The target is an HTH lysR-type domain-containing protein from Pseudomonadota.

Target sequence: MDKVAALRAFVAVAEAGGFSSAARRLEMAASSVVRSVDSLEESLGTVLFNRTTRQVTLSEAGATYYSRTKKLLEDLADADDLDRAQAT

Starting antibody Fv, numbered sequentially along each chain: VH: EVQLVESGGGLVQPGGSLRLSCAASGFNFSGNEMNWVRQAPGKGLEWVSYIDSVLYVIYYADSVKGRFTISRDNAKNSLYLQMNSLRAEDTAVYYCARETTVHLDSKLYLLMDYWGQGTLVTVSS VL: DIVMTQSPLSLPVTPGEPASISCRSSQSLLNDFGNNALDWYLQKPGQSPQLLIYLVSNRFSGVPDRFSGSGSGTDFTLKISRVEAEDVGVYYCMQNLEFKTFGQGTRLEIK

Co-folded model of the target and the binder:
Amino acid sequence: MDKVAALRAFVAVAEAGGFSSAARRLEMAASSVVRSVDSLEESLGTVLFNRTTRQVTLSEAGATYYSRTKKLLEDLADADDLDRAQAT
Amino acid sequence: EVQLVESGGGLVQPGGSLRLSCAASGFNFSGNEMNWVRQAPGKGLEWVSYIDSVLYVIYYADSVKGRFTISRDNAKNSLYLQMNSLRAEDTAVYYCARETTVHLDSKLYLLMDYWGQGTLVTVSS
Amino acid sequence: DIVMTQSPLSLPVTPGEPASISCRSSQSLLNDFGNNALDWYLQKPGQSPQLLIYLVSNRFSGVPDRFSGSGSGTDFTLKISRVEAEDVGVYYCMQNLEFKTFGQGTRLEIK
């Protein structure tokens, strides 16, 4: 499992309000987004989304994980910004 | 206190270029999606472009695709819009707007909660 | 692309009376999470737009409770129960499902 890609898929689904919308934003197949989130939940041993036939919501674990992983992705993006040294 | 301040607007001839800047302060800029939205004089709002900071996603309205480039410099807390091959119909006030997350009953949603004051771009002979 | 259509485009209102603004989308705004991604903005004269309502019916911080939103799918309504002088401006609906598209705007004015 590509962990960073799975985290991006999870964050995108949470923010876009759906797997199809997240897939469009990431330019990925919807099935690939679903599999990435499923693999992440399996790896963590918990569900991140409560999924019913009517709707999907963040679980309590999902809400906590969203906040933590959004921060991790921010820090990764900051680390990738090699021009940042100019701002100090 | 959150602030967004646009600059770089002015008068330019058709076919010319301008670079708009949006200086952010009072929040963690690097974690927010950012938008450019424009408003032609006496007209309605038109979304122009968006950039996120963590998913590496950039999008443009069809009317500007290929001519405008959105970028950001997180170290300088700044958003940019490079506008090339300008046309008369690009005449507008250009706003930058941040997106922020709200949580509603275990649901997450992003909304544009702060807009700058705008900078006027006039494309005229 | 999703087209947003507002009516009326001009809305003169007597102070103290209700006002209603309609917004229609060319496609359903319902996402997979069961949310309709429809927001309302107000642009007062000489100001930048400000968020009023998000997700159809949720008032943003500081928005008076005389503002309410309703609707689902493709049909949405903003209501002001008693219009005040400070409510003058242009009201925009915006879809937030496939990036962002604004309606044409409804100019609310006191007659």

All structures and effects described here come from computation, and none has been measured experimentally.

## Mutant 1

Heavy-chain S30R with light-chain D32E ranks better than the starting design and becomes the current lead. In CDR-H1, Ser30 only grazes target Asp78, whereas the long, cationic arginine forms salt bridges with Asp78 and Asp81. In CDR-L1, Glu32 keeps the aspartate's backbone hydrogen bonds to target Gly17 and Phe19 and adds bonds to Ser20 and the Val56 backbone. Either swap could account for the improvement.

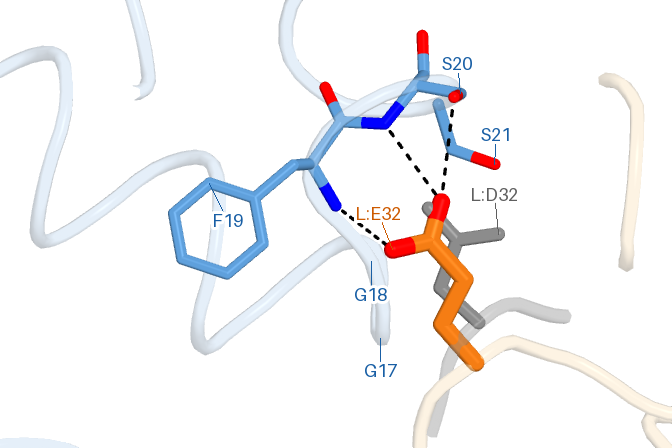
Light-chain D32E beside target Gly17 to Ser21, with the old side chain gray, the new one orange and target residues blue. In every panel, a dashed line is a polar contact in that particular model; the text follows the consensus of the predictions, so the two can differ.

## Mutant 2

Heavy-chain V57H, in CDR-H2, underperforms the current lead in silico and is dropped. Valine rests against target Arg25, while histidine lies against Leu26 instead. A compact aliphatic group may suit the arginine's hydrocarbon stem better than a larger, polar ring does.

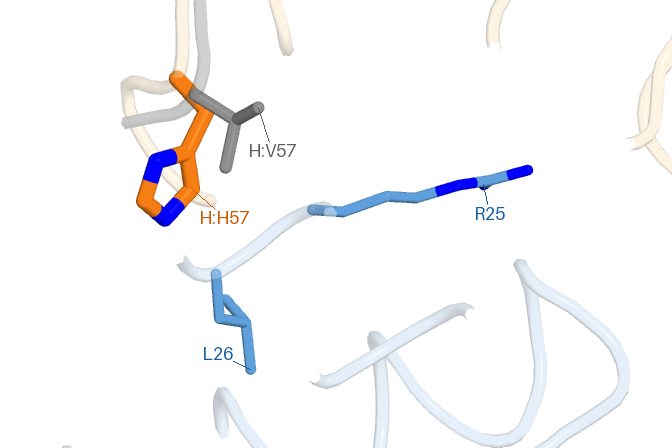
Heavy-chain V57H with target Arg25 and Leu26.

## Mutant 3

Combining heavy-chain L55N and L110Y gives a large predicted loss. In the current lead, Leu55 of CDR-H2 covers target Arg8, Val11 and Ala12, and Leu110 of CDR-H3 touches Glu15. The mutant cannot be placed reliably, so its contacts are unknown. Asparagine may be too polar for that helical patch, or tyrosine too bulky for its site.

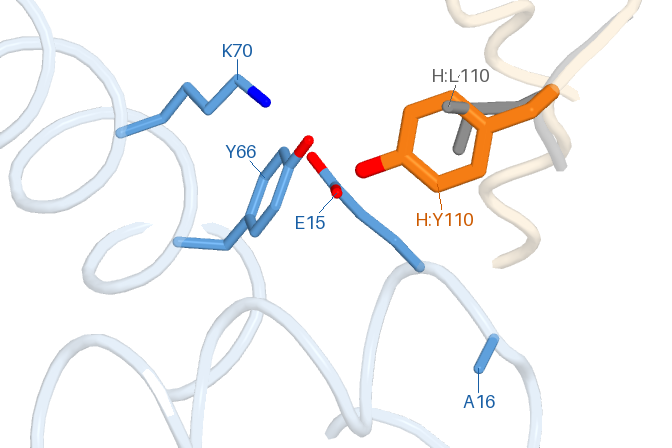
Heavy-chain L110Y, overlaid on the earlier pose, near target Glu15, Ala16, Tyr66 and Lys70.

## Mutant 4

On its own, heavy-chain L55T ranks worse. Threonine retains contact with target Arg8 but loses Val11 and Ala12, and a new contact between heavy-chain Leu108 and target Ala14 does not compensate. The patch appears to favor leucine's nonpolar reach, and leucine stays.

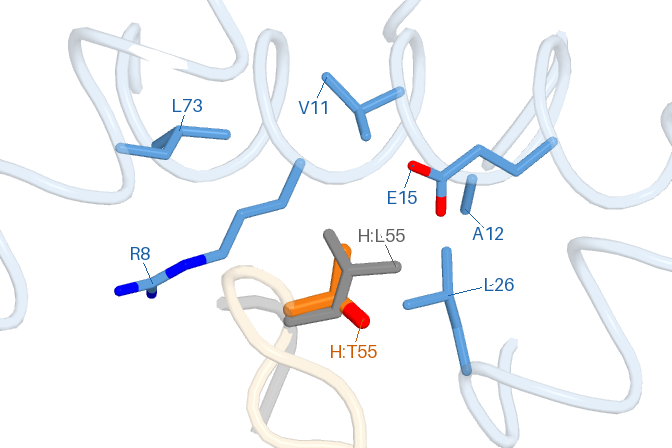
Heavy-chain L55T facing target Arg8, Val11 and Ala12.

## Mutant 5

Heavy-chain V54E, Y56W, T101S and L110I are together predicted to be strongly deleterious, leaving no dependable model of the complex. In the current lead, Val54 nestles against target Lys70, Leu73 and Glu74, Tyr56 meets Arg8, Thr101 brushes Tyr66, and Leu110 contacts Glu15. A glutamate near Glu74 could be repelled, although no individual swap can be blamed.

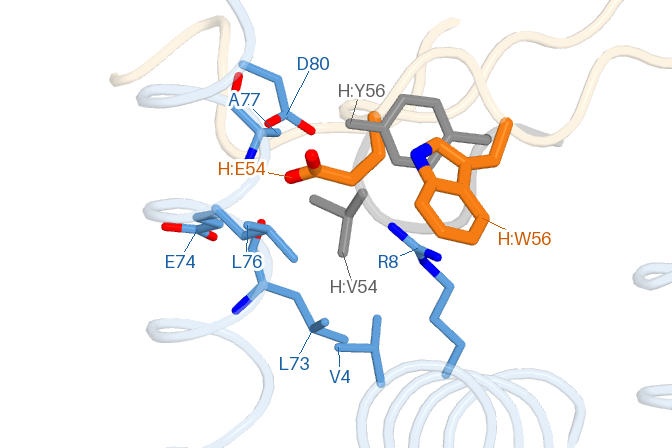
Heavy-chain V54E and Y56W, overlaid on the earlier pose, near target Arg8, Leu73, Glu74 and Asp80.

## Mutant 6

Light-chain N31R outperforms the current lead in silico and replaces it. Both side chains sit against target Gly17, so the local contact does not explain the gain. Elsewhere, heavy-chain Arg30 gains a hydrogen bond to the target's Glu74 backbone, heavy-chain Ser106 pairs its backbone with target Leu58, and heavy-chain Leu108 leaves target Glu15. The benefit may come from this resettling.

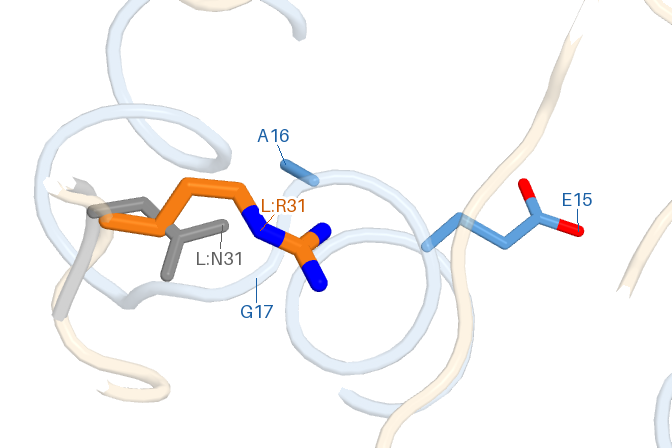
Light-chain N31R beside target Glu15, Ala16 and Gly17.

## Mutant 7

Heavy-chain Y56G paired with light-chain K100A ranks far worse, and neither is kept. Glycine removes the ring that lies against target Arg8, and heavy-chain Ser53 shifts its hydrogen bond from target Glu74 to Lys70. Light-chain position 100, in CDR-L3, has no persistent target contact as lysine or alanine, so any effect there is presumably indirect.

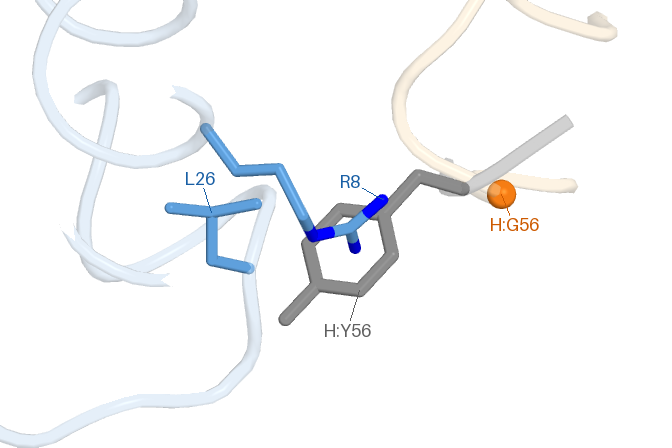
Heavy-chain Y56G with target Arg8 and Leu26.

## Mutant 8

Heavy-chain R30S with Y56G is predicted to be neutral, leaving the current lead in place. Serine gives up the salt bridge to target Asp78 but hydrogen-bonds to Glu74. Gly56 again has little contact with target Arg8, which the heavy-chain Leu55 backbone now engages. Since glycine is tolerated here, light-chain K100A may have driven the previous loss, though the differing residue at heavy-chain position 30 leaves this uncertain.

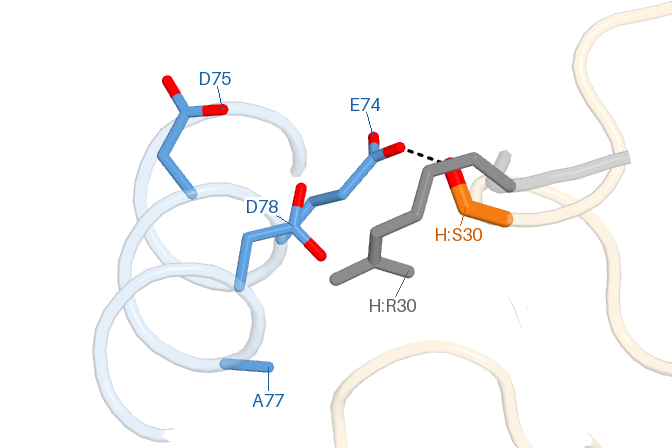
Heavy-chain R30S near target Glu74, Asp75, Ala77 and Asp78.

## Mutant 9

Heavy-chain R30K, S106P and L108W, combined with light-chain R31W, underperform severely in silico and yield no trustworthy pose. Proline lacks an amide hydrogen and restricts the backbone, which could disrupt the pairing of Ser106 with target Leu58. Tryptophan might overfill the site of Leu108 among target Ala14, Leu58 and Tyr66. The other swaps alter residues contacting target Asp78 and Gly17, so the cause remains unresolved.

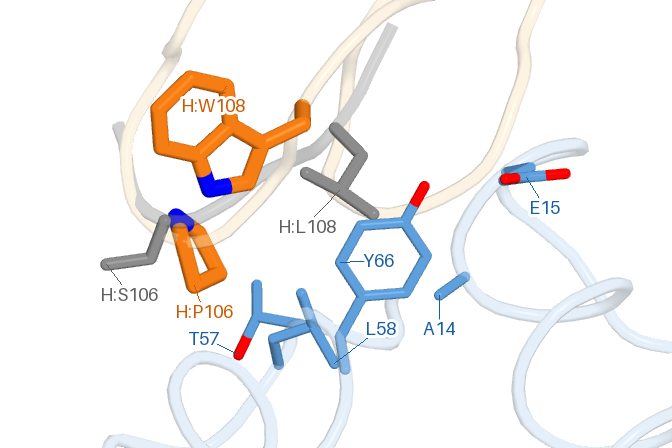
Heavy-chain L108W and S106P, overlaid on the earlier pose, near target Ala14, Thr57, Leu58 and Tyr66.

## Mutant 10

A large predicted loss follows heavy-chain R30L with light-chain G34S. Leucine still touches target Asp78 but forms neither the salt bridge nor the hydrogen bond to Glu74. Because serine was tolerated here, this acidic surface may favor polarity more than charge as such. Ser34 gains a hydrogen bond to target Gln55, yet replacing glycine could strain CDR-L1. Both swaps are discarded.

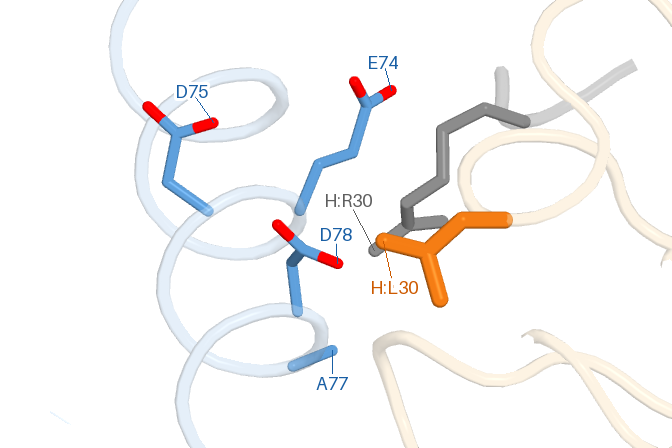
Heavy-chain R30L against target Glu74, Asp75, Ala77 and Asp78.

## Mutant 11

Heavy-chain K107R with light-chain N36T is predicted to be beneficial, and the pair enters the current lead. Like lysine, Arg107 hydrogen-bonds to target Gln55 and leans on Thr57, while position 36 makes no lasting target contact either way. The gain may lie with their neighbors: heavy-chain Ser106 now meets target Thr57, and light-chain Arg31 and Phe33 reach the target's Ala16 backbone and Val13, respectively. Light-chain Glu32, however, releases target Val56.

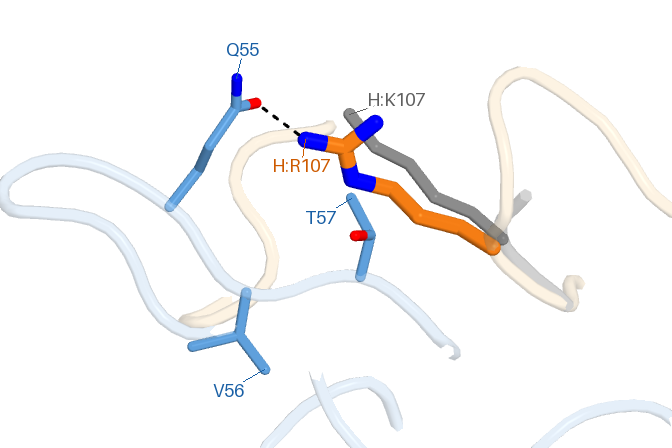
Heavy-chain K107R alongside target Gln55, Val56 and Thr57.

## Mutant 12

With heavy-chain V54M and Y56W plus light-chain R31F and F33W, the design ranks far worse, and its placement is too uncertain to interpret. In the current lead, Phe33 fits among target Val13, Gly17, Gly18, Phe49 and Val56, where tryptophan may be too large. Phe31 could not reproduce a side-chain hydrogen bond to target Ala16, and the heavy-chain swaps add bulk near target Leu73. Crowding is plausible but unproven.

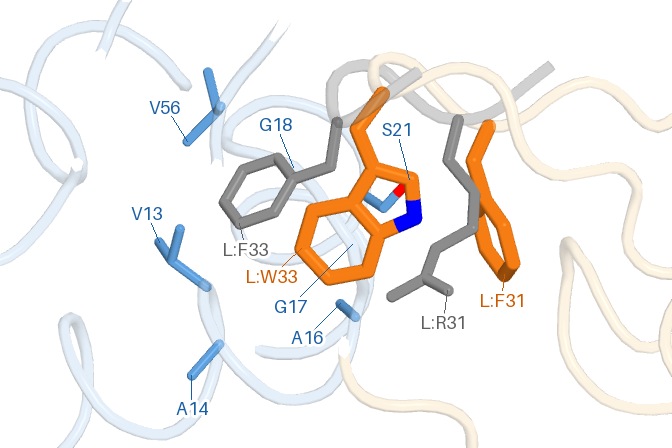
Light-chain F33W and R31F, overlaid on the earlier pose, near target Val13, Ala16, Gly17 and Val56.

## Mutant 13

Heavy-chain T101V and H103Q with light-chain N35Q and F60Y produce a predicted gain, and all are carried forward. In CDR-H3, Val101 skims target Glu15 as well as Tyr66, and Gln103 comes just within reach of Ala63. Neither light-chain position contacts the target consistently. Light-chain Arg31 moves from target Gly17 to Ala16 and bonds to the Glu15 backbone, while light-chain Glu98 loses a bond to target Ser21. These modest changes do not clearly explain the result.

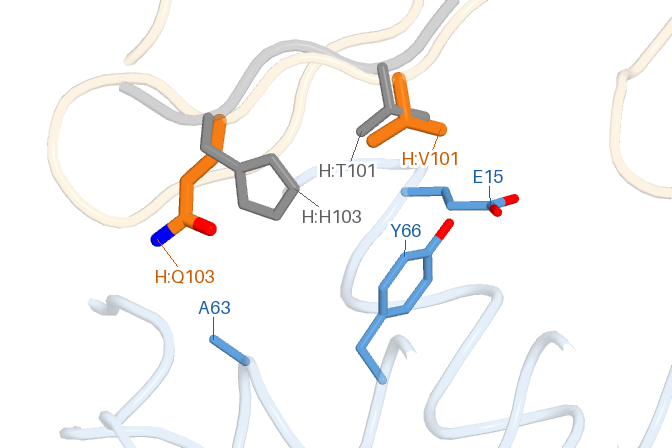
Heavy-chain T101V and H103Q with target Glu15, Ala63 and Tyr66.

## Mutant 14

Heavy-chain L108I with L110R ranks level with the current lead and is not adopted. Isoleucine preserves the contacts with target Ala14, Leu58 and Tyr66 and adds Glu15. Arg110 adds a salt bridge to leucine's simple contact with Glu15, but lies near target Arg25 and Lys70, so attraction and repulsion may cancel.

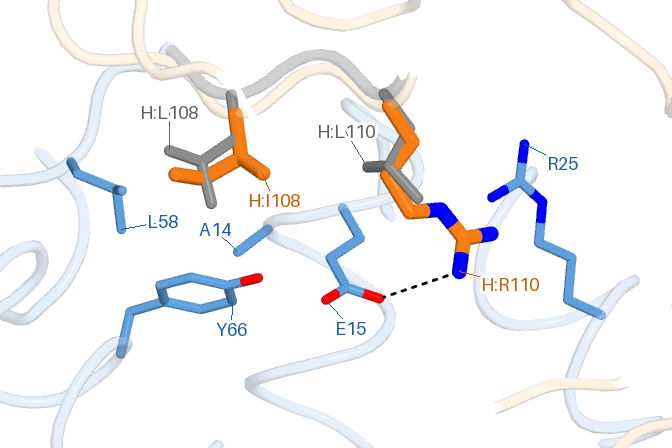
Heavy-chain L108I and L110R among target Ala14, Glu15, Arg25, Leu58 and Tyr66.

## Mutant 15

Heavy-chain Y50R with light-chain R31I makes no appreciable difference in silico, and the current lead stands. Arg50 replaces a noncontacting CDR-H2 tyrosine and brings positive charge near target Arg25. Ile31 trades hydrogen bonds to the target's Glu15 and Ala16 backbone for contact with Gly17, and light-chain Glu32 loses some of its bonds. New bonds from heavy-chain Ser53 and Arg107 to target Lys70 and Val56, respectively, may offset these costs.

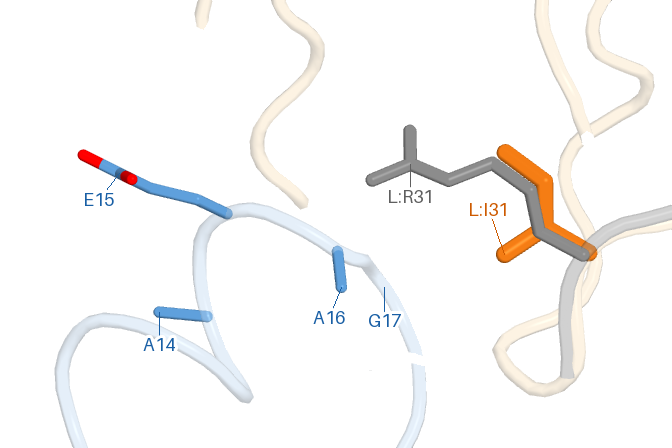
Light-chain R31I beside target Ala14, Glu15, Ala16 and Gly17.

## What the predictions favor

The best design overall is mutant 13, which ranks far better than the start and has a confidently predicted interface. It carries heavy-chain S30R, T101V, H103Q and K107R, and light-chain N31R, D32E, N35Q, N36T and F60Y.

Final sequence: VH: EVQLVESGGGLVQPGGSLRLSCAASGFNFRGNEMNWVRQAPGKGLEWVSYIDSVLYVIYYADSVKGRFTISRDNAKNSLYLQMNSLRAEDTAVYYCARETVVQLDSRLYLLMDYWGQGTLVTVSS VL: DIVMTQSPLSLPVTPGEPASISCRSSQSLLREFGQTALDWYLQKPGQSPQLLIYLVSNRYSGVPDRFSGSGSGTDFTLKISRVEAEDVGVYYCMQNLEFKTFGQGTRLEIK

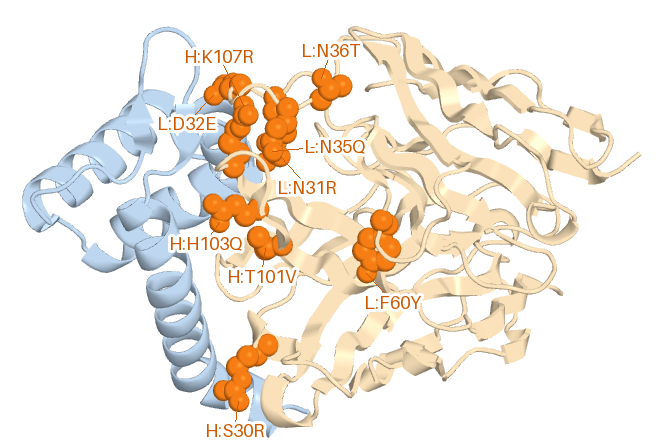
The final complex, with the target pale blue, the binder pale orange and side chains that differ from the start as orange spheres.

On the heavy chain, the predictions favor medium-sized nonpolar residues against the target's helices: Val54 at Leu73, Leu55 at Val11 and Ala12, Val57 near Arg25, and leucine or isoleucine at position 108 between Ala14, Leu58 and Tyr66. Polar contacts surround these, with arginine or possibly serine at position 30 facing the acidic helix, Tyr59 bonding to the Arg24 and Arg25 backbone, Ser106 pairing with Leu58, and Arg107 reaching Gln55.

On the light chain, Glu32 and Phe33 hold the target's Gly17 loop through backbone hydrogen bonds and aromatic packing, while Glu98 pairs with target Arg24. Arginine is preferred over asparagine at position 31, though it appears replaceable.

The clearest changes to avoid are a shorter, polar residue at heavy-chain position 55 and histidine at 57. Evidence from combined swaps also cautions against leucine at heavy-chain 30, proline at heavy-chain 106, replacing light-chain Gly34 or Lys100, and enlarging several interface residues at once. Added positive charge near target Arg25 brings no predicted advantage.